The site on the type IV pilus biogenesis protein PilM from Burkholderiales posed a problem of covering a long, greasy surface. A helix rich in aliphatic and aromatic side chains offered plenty to bury, but few polar groups to hold a partner in register. The binder was a helical miniprotein of 80 residues. All structures and binding changes were computed, not measured, and reflect a structure prediction model's assessment of each interface.

Target sequence: MRLMPTLVFALFTGLVAIYRYQSASNIPPTQVLQAAQAGQMFVAYAGAVGAFRNSNPAFTGSVSAAQLAAQGTPFSASFLATAGNNITPFGSAGRTITTYASLPTGAINTIVSITGGDAAYGMSSGTTWTSVAPGSTSQTLATTVPNGSVVSVIQIGQ

Starting binder: SERLALIRETLSNIRLFFAGYADYRVRKGMSPERARRLLEKFDRYARRFEEAARRGDSAEVDRTNALMRRLNRILYESPN

Backbone model:
Amino acid sequence: MRLMPTLVFALFTGLVAIYRYQSASNIPPTQVLQAAQAGQMFVAYAGAVGAFRNSNPAFTGSVSAAQLAAQGTPFSASFLATAGNNITPFGSAGRTITTYASLPTGAINTIVSITGGDAAYGMSSGTTWTSVAPGSTSQTLATTVPNGSVVSVIQIGQ
Amino acid sequence: SERLALIRETLSNIRLFFAGYADYRVRKGMSPERARRLLEKFDRYARRFEEAARRGDSAEVDRTNALMRRLNRILYESPN
Repeated sequence: MRLMPTLVFALFTGLVAIYRYQSASNIPPTQVLQAAQAGQMFVAYAGAVGAFRNSNPAFTGSVSAAQLAAQGTPFSASFLATAGNNITPFGSAGRTITTYASLPTGAINTIVSITGGDAAYGMSSGTTWTSVAPGSTSQTLATTVPNGSVVSVIQIGQ
Repeated sequence: SERLALIRETLSNIRLFFAGYADYRVRKGMSPERARRLLEKFDRYARRFEEAARRGDSAEVDRTNALMRRLNRILYESPN
């Protein structure tokens, strides 16, 4: 849950930014601000799925909206319509956590900004993904996701 | 306006996290009355924020945003 207070703080900062954006001749369009919020929501979602796995180390499958809500991390139905997750076995005792969402263009830029370019985040090509980390190459996904999704891939244990 | 609609959407998302975590805290031993009071204060400040934003009152926008952030910190950090 430590990640959730920081991300909610980012949403409060974004709230003031939205209020002020029309006071300057150089304002980003509403679509840019919506993409930024979507990126923030995805990082929160990936963190919530990770927190669920940490409390349920043997879990495999997709963590449900109800399971996320029960740990204090509910998400809106509209966001969940675009998002998914799957936790699969990795090695003898480990897990691969794949989270993904269809997000507006530019959301990945916000994800890079708020995570400091965390290598766990990137873009999918369906069965492969490429991390945002510089020099990254295409890697196989343990879970097939819609082409063009933003993804987070974390491997824990073995 | 588009700006005001986006403000309402953002406030709705923040409220969802706040209310969801308040429910979780009650399950872990926080007083239901305390959790209810925190959510009521959040809702009052969110309404003030939106109205201030609508009329262009920047000082009230900043003030209510800070009040909501303080409530969120209390919800996450206070003992049971």

The binder's first helix lay against target Leu11, Leu15 and Ile18 and reached across to Gln37, Met41 and Phe75. Its second and third helices gathered around target Phe12 and Tyr19, and binder Asp62 formed a salt bridge with target Arg20. Each mutant was made from, and compared with, the best design so far, called the parent.

## Mutant 1: Leu6Met

Introduced into the parent, Leu6Met produced no net change in predicted binding. In the first helix, Leu6 had rested against target Ile18, Leu33 and Gln34. Methionine kept those neighbors and also reached target Thr30, so either hydrophobic side chain seemed to fill the space adequately. Leucine was retained.

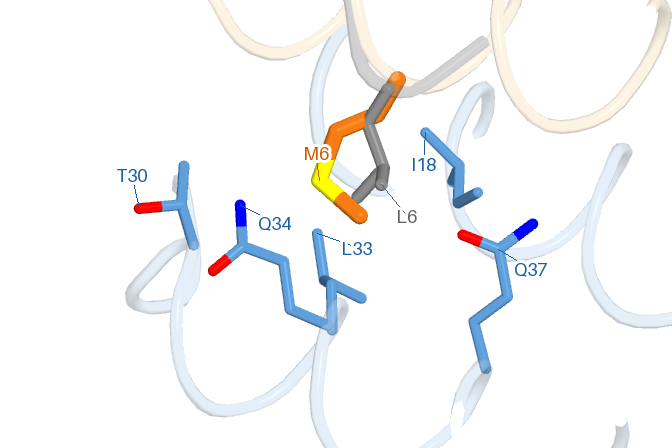
Leu6Met beside target Ile18, Thr30, Leu33 and Gln34, with the old side chain gray, the new one orange and target residues blue. Each close-up shows one of several predicted models, with close polar atoms joined by dashes; some don't hold up in repeat predictions, and the text doesn't count them.

## Mutant 2: Glu2Ala

The Glu2Ala mutant's modelled grip on the target was no tighter or looser than before. Glu2, at the start of the first helix, had hydrogen-bonded to target Thr30. Alanine still touched that residue but gave up the bond, which was probably worth little where water could replace it. The mutation was not kept.

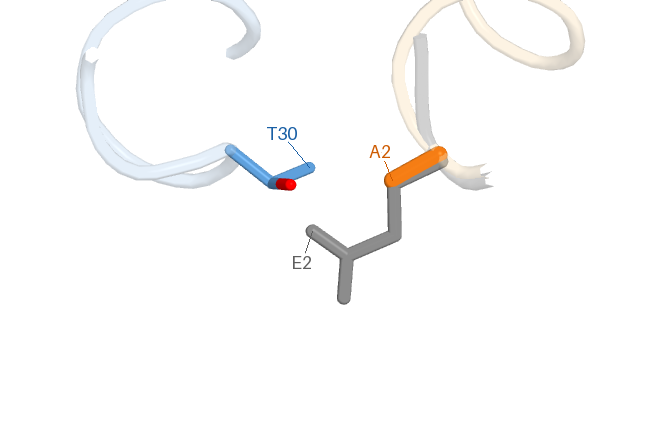
Glu2Ala beside target Thr30.

## Mutant 3: Val61Ile

Per the model, binding after Val61Ile moved neither up nor down. Both side chains met target Tyr19 from the third helix. With the larger isoleucine, nearby binder Ser58 lost its packing and backbone hydrogen bond to that tyrosine, suggesting that the extra bulk merely redistributed contact. Valine stayed.

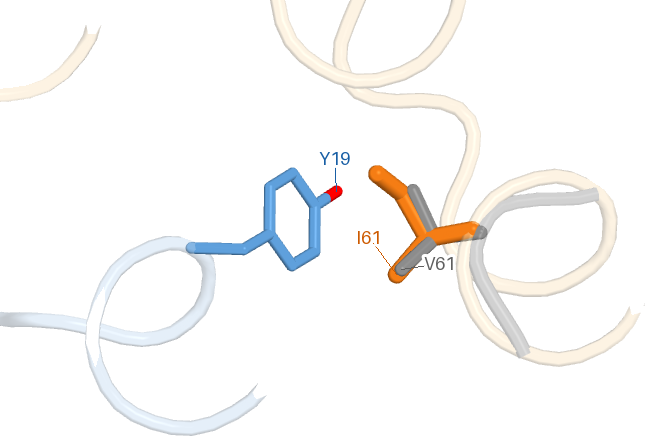
Val61Ile beside target Tyr19.

## Mutant 4: Ser58Asp/Asn65Ala

Adding Ser58Asp/Asn65Ala to the third helix was predicted to make binding no different. Asp58 preserved serine's packing and side-chain hydrogen bond with target Tyr19, though not the backbone bond. Ala65 only grazed target Phe12 and Val16, where asparagine had sat more fully. These small losses appeared tolerable, and the parent was unchanged.

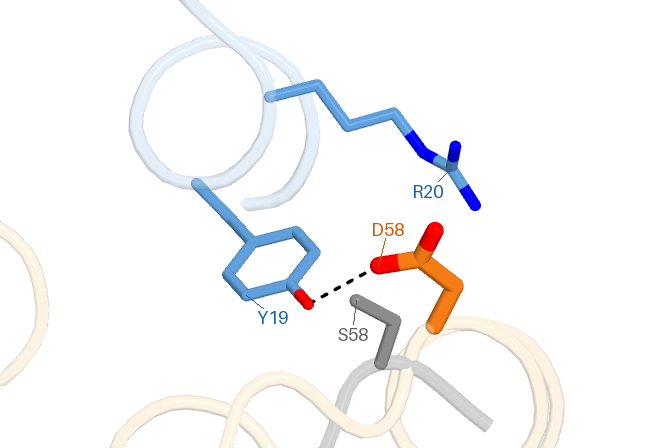
Ser58Asp with target Tyr19 and Arg20.

## Mutant 5: Phe42Arg/Ala53Gly

Introduced into the parent, Phe42Arg/Ala53Gly produced a large loss in predicted binding. In the second helix, Phe42 had leaned on target Phe12 and Ala53 on target Tyr19. The mutant could not be placed reliably, so its contacts were unknown. A charge in place of an aromatic ring could have spoiled hydrophobic packing, and glycine could have loosened the helix, but neither was tested alone. Both were discarded.

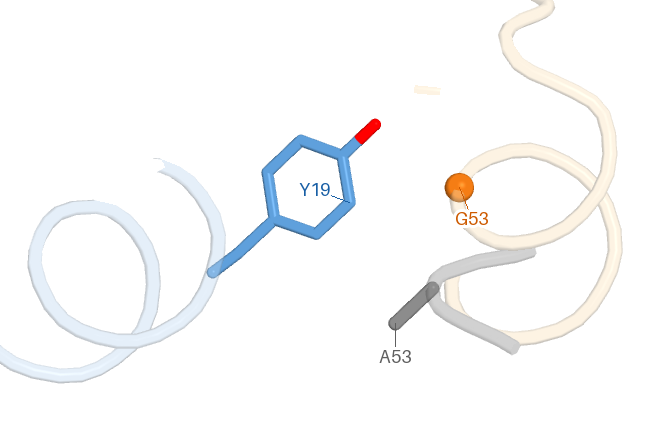
Ala53Gly near target Tyr19, with the mutant laid onto the parent's pose.

## Mutant 6: Arg27Thr

The Arg27Thr mutant's predicted hold on the target was about as firm as the parent's. Late in the first helix, Arg27 had lain against target Ala70 and hydrogen-bonded to its backbone. The shorter threonine made no lasting contact, and binder Asn65 slipped off target Phe12. The arginine's bond thus looked dispensable in this parent, although Arg27 was retained.

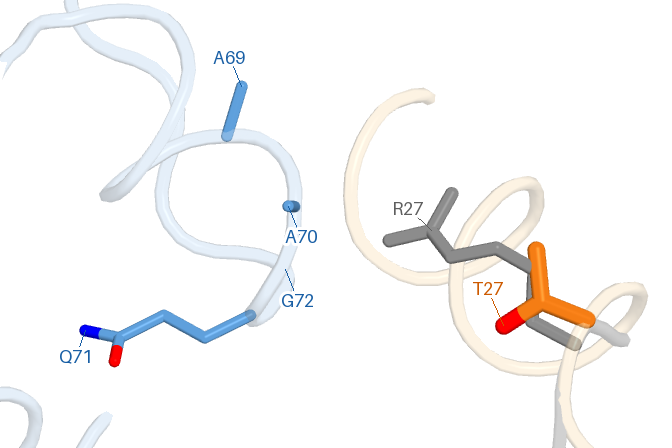
Arg27Thr near target Ala69, Ala70, Gln71 and Gly72.

## Mutant 7: Arg27Asp/Phe49Leu/Tyr76Glu

Per the model, binding after Arg27Asp/Phe49Leu/Tyr76Glu moved downward. Asp27 let go of target Ala70, while Leu49, in the second helix, kept phenylalanine's contact with target Leu15. In the third helix, Tyr76 had covered target Met4 and Pro5, whereas glutamate reached only Pro5.

Binder Tyr21 and Asn65 gained hydrogen bonds to the target backbone, but the first helix shed contacts with target Ile18, Gln22 and Gln34. Reduced aromatic surface or added negative charge might have been responsible. None of the mutations was isolated or carried forward.

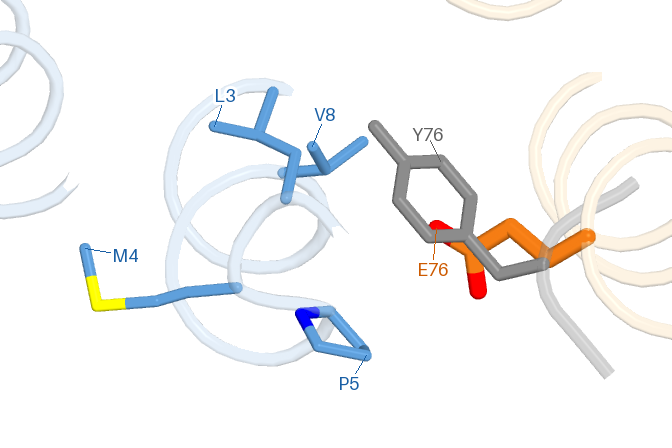
Tyr76Glu with target Leu3, Met4, Pro5 and Val8.

## Mutant 8: Asn13Ser

Adding Asn13Ser was predicted to make binding weaker. Asn13, midway along the first helix, had nestled against target Met41, and the mutant yielded no trustworthy arrangement of the complex. Serine may have been too short to fill this space, since even a polar side chain can contribute through its shape. Asparagine stayed.

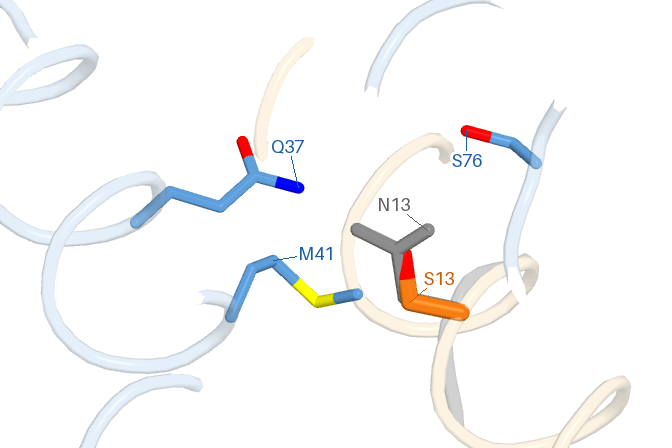
Asn13Ser with target Gln37, Met41 and Ser76.

## Mutant 9: Arg3Leu

Introduced into the parent, Arg3Leu produced a gain in predicted binding. Near the start of the first helix, arginine had touched target Ile18 and Gln22 without forming a salt bridge or hydrogen bond. Leucine kept those contacts and added target Tyr21. A nonpolar side chain probably suited this patch better than a charge with no partner on the target. This mutant became the parent.

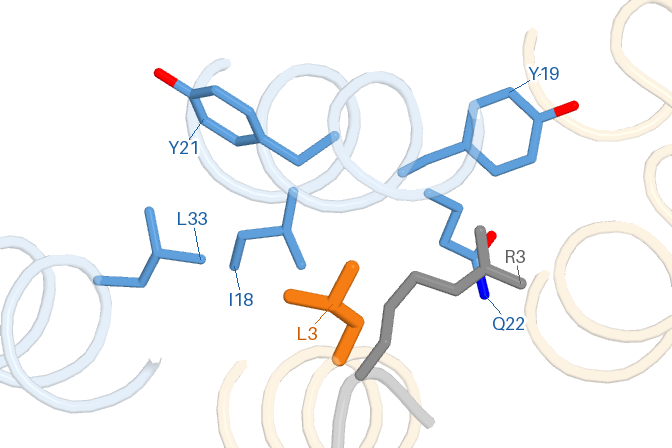
Arg3Leu with target Ile18, Tyr19, Tyr21, Gln22 and Leu33.

## Mutant 10: Asn72Met

The Asn72Met mutant's computed grip was no tighter or looser than before. From the third helix, Asn72 had met only target Phe12, while methionine spread across Val8, Phe9 and Phe12. The contacts did not explain why this broader hydrophobic coverage brought no gain. The parent kept asparagine.

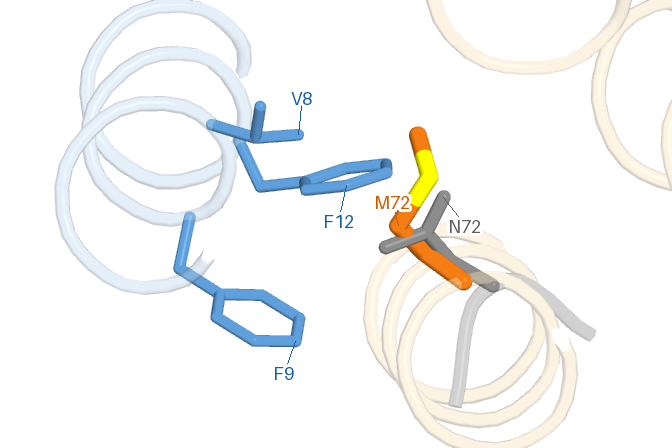
Asn72Met with target Val8, Phe9 and Phe12.

## Mutant 11: Asn65Phe

In the model, binding after Asn65Phe moved downward. Asn65 touched target Val16 in this parent, and phenylalanine added target Phe12, but the distant binder Leu3 lost target Ile18. The ring may have been too bulky for the gap between the helices, shifting the binder despite its suitable hydrophobicity. It was dropped.

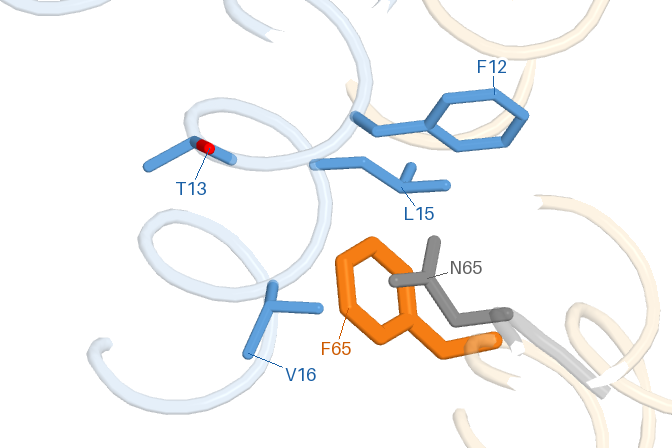
Asn65Phe with target Phe12, Thr13, Leu15 and Val16.

## Mutant 12: Phe49Met/Asn65Ala

Adding Phe49Met/Asn65Ala was predicted to weaken binding. Met49 took over the ring's contact with target Leu15, and Ala65 scarcely reached target Val16. Binder Leu3 also lost target Tyr21, and binder Ser58 lost a hydrogen bond to target Tyr19. Trimming both side chains may have left the interface underfilled. The parent stood.

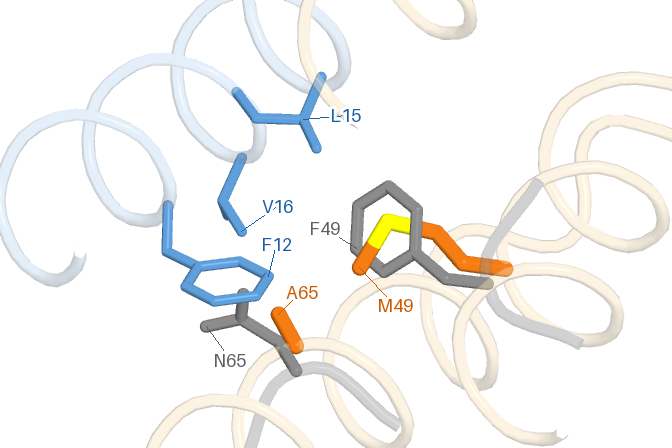
Phe49Met/Asn65Ala with target Phe12, Leu15 and Val16.

## Mutant 13: Asn65Ala

Introduced alone, Asn65Ala produced no net change in predicted binding. Alanine traded firm contact with target Val16 for a light brush against Phe12 and Val16, while binder Tyr21 picked up target Gly72. The preceding loss therefore seemed to depend on Phe49Met, at least alongside alanine. The parent was unchanged.

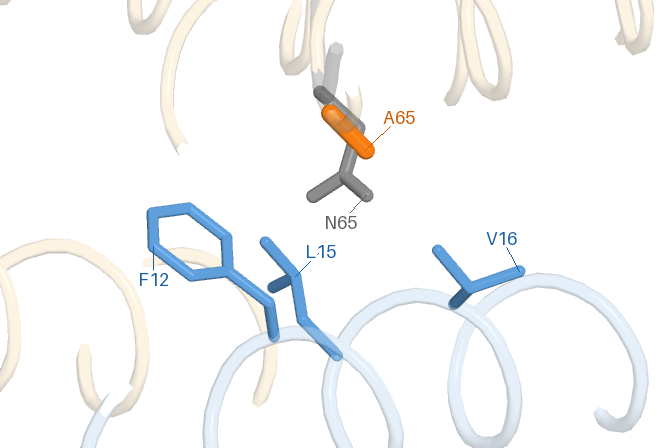
Asn65Ala with target Phe12, Leu15 and Val16.

## Mutant 14: Ser58Glu

The Ser58Glu mutant's modelled grip was much like the parent's. Glutamate stayed against target Tyr19 but exchanged serine's hydrogen bonds to it for a salt bridge with target Arg20. Binder Leu3 meanwhile lost target Ile18 and Tyr21. The new charge pair may only have offset those losses, and serine was retained.

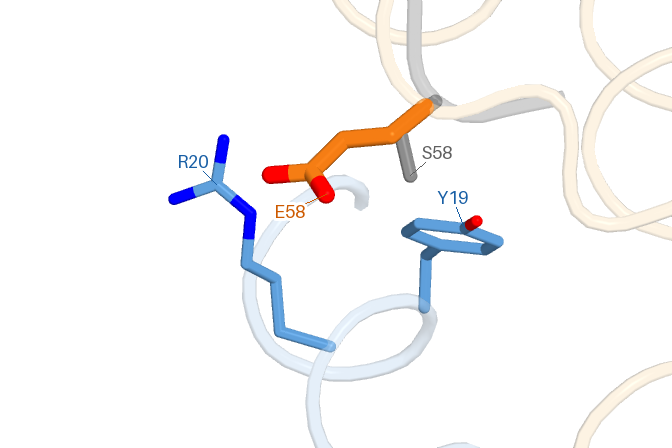
Ser58Glu with target Tyr19 and Arg20.

## Mutant 15: Phe49Met/Asn65Ala/Asn72Met

Per the model, binding after Phe49Met/Asn65Ala/Asn72Met moved sharply upward. Where Phe49 had met target Leu15, Met49 lay against Phe12 and Tyr19. Ala65 settled onto target Phe12 as well as Val16, and Met72 covered target Phe9 as well as Phe12. Binder Tyr21 gained target Gly72 and binder Ser58 gained target Arg20, while the binder's tip loosened: Glu2 lost its bond to target Thr30, and Leu3 left target Tyr21 and Gln22.

Asn72Met alone had been neutral and the other two together unfavorable, so the gain belonged to the combination. Plausibly, the small alanine let the third helix approach while the flexible methionines closed around target Phe12. This mutant became the parent.

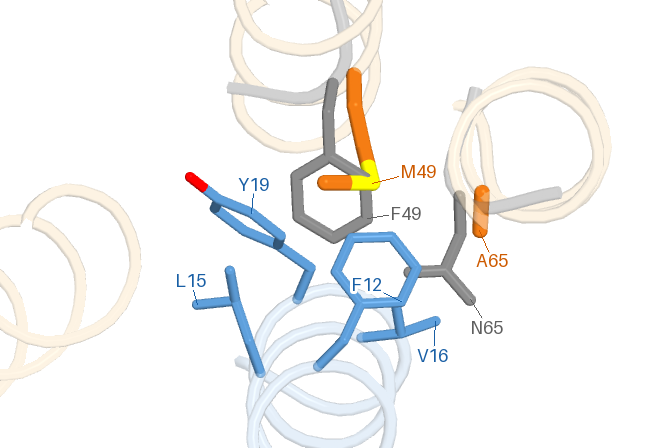
Asn65Ala and Phe49Met with target Phe12, Leu15, Val16 and Tyr19.

## Mutant 16: Thr64Ser/Leu67Arg

Adding Thr64Ser/Leu67Arg was predicted to make binding tighter. Neither third-helix position made persistent contact with the target before or after, so the contacts offered no explanation. An indirect effect on helix packing or surface charge was possible, but could not be assigned to either mutation. Both were carried into the new parent.

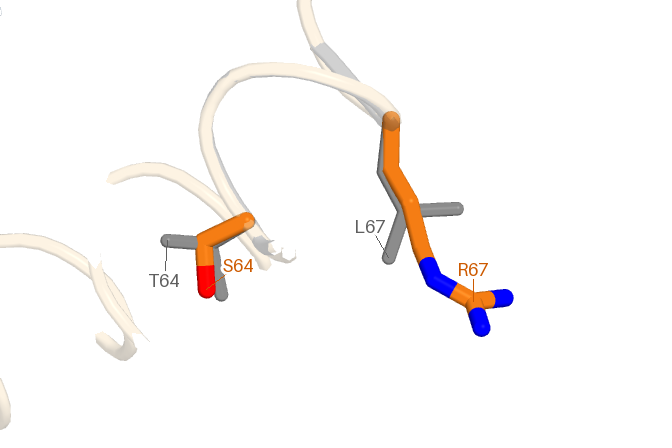
Thr64Ser/Leu67Arg, with no target residue close enough to be drawn.

## Mutant 17: Thr10Val/Tyr24Phe/Met72Val

Introduced into the parent, Thr10Val/Tyr24Phe/Met72Val produced a large loss in computed binding. In the first helix, Thr10 had touched target Leu15 and hydrogen-bonded to Gln37; valine touched both but formed no such bonds. Phe24, further along, kept tyrosine's contacts with target Gln71 and Gly72, and Val72 kept methionine's with target Val8, Phe9 and Phe12.

Other contacts shifted both ways: binder Ile14 left target Leu15, for example, and binder Phe42 replaced Met49 against target Phe12. Leaving target Gln37 without its polar partner was a plausible cause, though shortening residue 72 or removing the tyrosine hydroxyl could also have mattered. All three mutations were discarded.

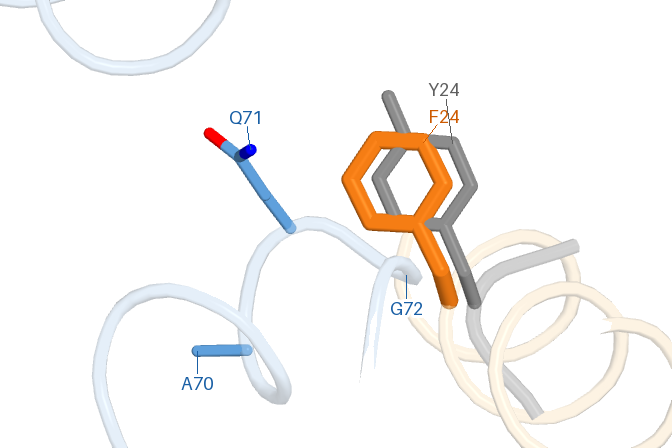
Tyr24Phe with target Ala70, Gln71 and Gly72.

## Mutant 18: Arg27Phe/Arg69Tyr

The Arg27Phe/Arg69Tyr mutant's predicted grip was far looser than before. Arg27 had bonded to the backbone of target Ala69 and Ala70, whereas phenylalanine found no stable partner. In the third helix, Arg69 had lain across target Phe9 and Phe12; tyrosine kept Phe12 but left Phe9 to touch and hydrogen-bond with Thr13.

The earlier tolerance of Arg27Thr cast suspicion on Arg69Tyr, but that result involved another side chain and another parent, so the cause remained open. Both arginines were retained.

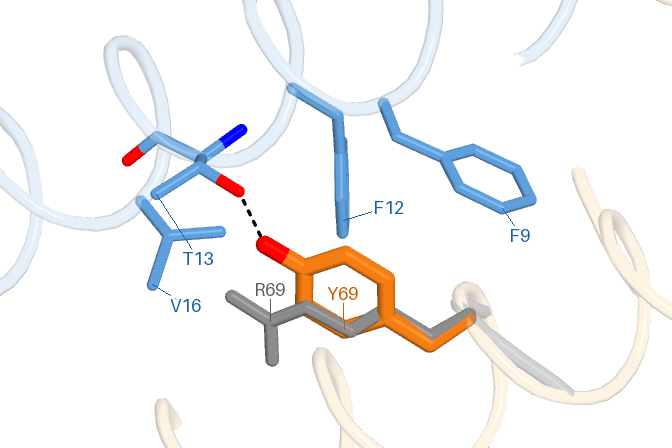
Arg69Tyr with target Phe9, Phe12, Thr13 and Val16.

## The resulting design and the target's preferences

The best design was mutant 16, which carried Arg3Leu/Phe49Met/Thr64Ser/Asn65Ala/Leu67Arg/Asn72Met. It was predicted to bind far better than the starting binder, with a confidently modelled interface.

Final binder: SELLALIRETLSNIRLFFAGYADYRVRKGMSPERARRLLEKFDRYARRMEEAARRGDSAEVDRSAARMRRLMRILYESPN

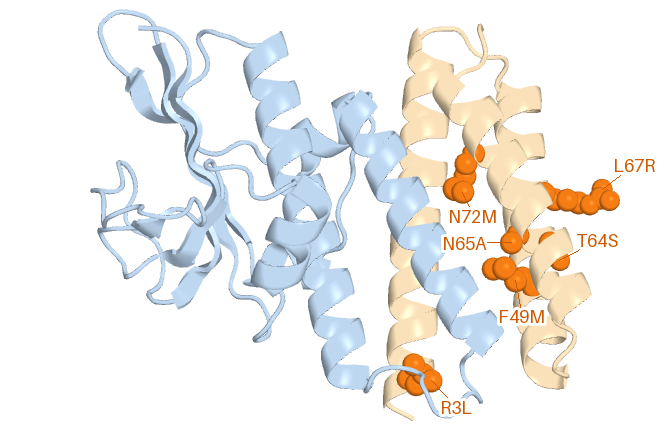
The whole final complex, with the target pale blue, the binder pale orange and side chains that differ from the start as orange spheres.

The predictions favored a close, adaptable hydrophobic fit around target Phe12, with methionines at binder positions 49 and 72 and a small alanine at 65, installed together. Binder Met68 and Arg69 completed that enclosure. Along the binder's first helix, hydrophobic Ile7, Leu11, Ile14, Leu16 and Phe17 carried much of the remaining interface, though they were never varied. Among them, the predictions favored keeping Asn13 against target Met41 and, less certainly, the Thr10 hydroxyl at target Gln37. Leucine was preferred to arginine at binder position 3, although its contacts did not persist in the final complex, and Ser64 with Arg67 helped for unexplained reasons.

The substitutions tried at binder positions 2, 6, 58 and 61 made little predicted difference, even when one added a salt bridge. The predictions argued against a bulky ring at 65, shortening residue 13 to serine, and pairing Met49 with Ala65 without Met72. On the weaker evidence of combined mutations, they also discouraged charges in place of the aromatic residues at 42 and 76, glycine at 53, and exchanging both Arg27 and Arg69 for aromatic side chains.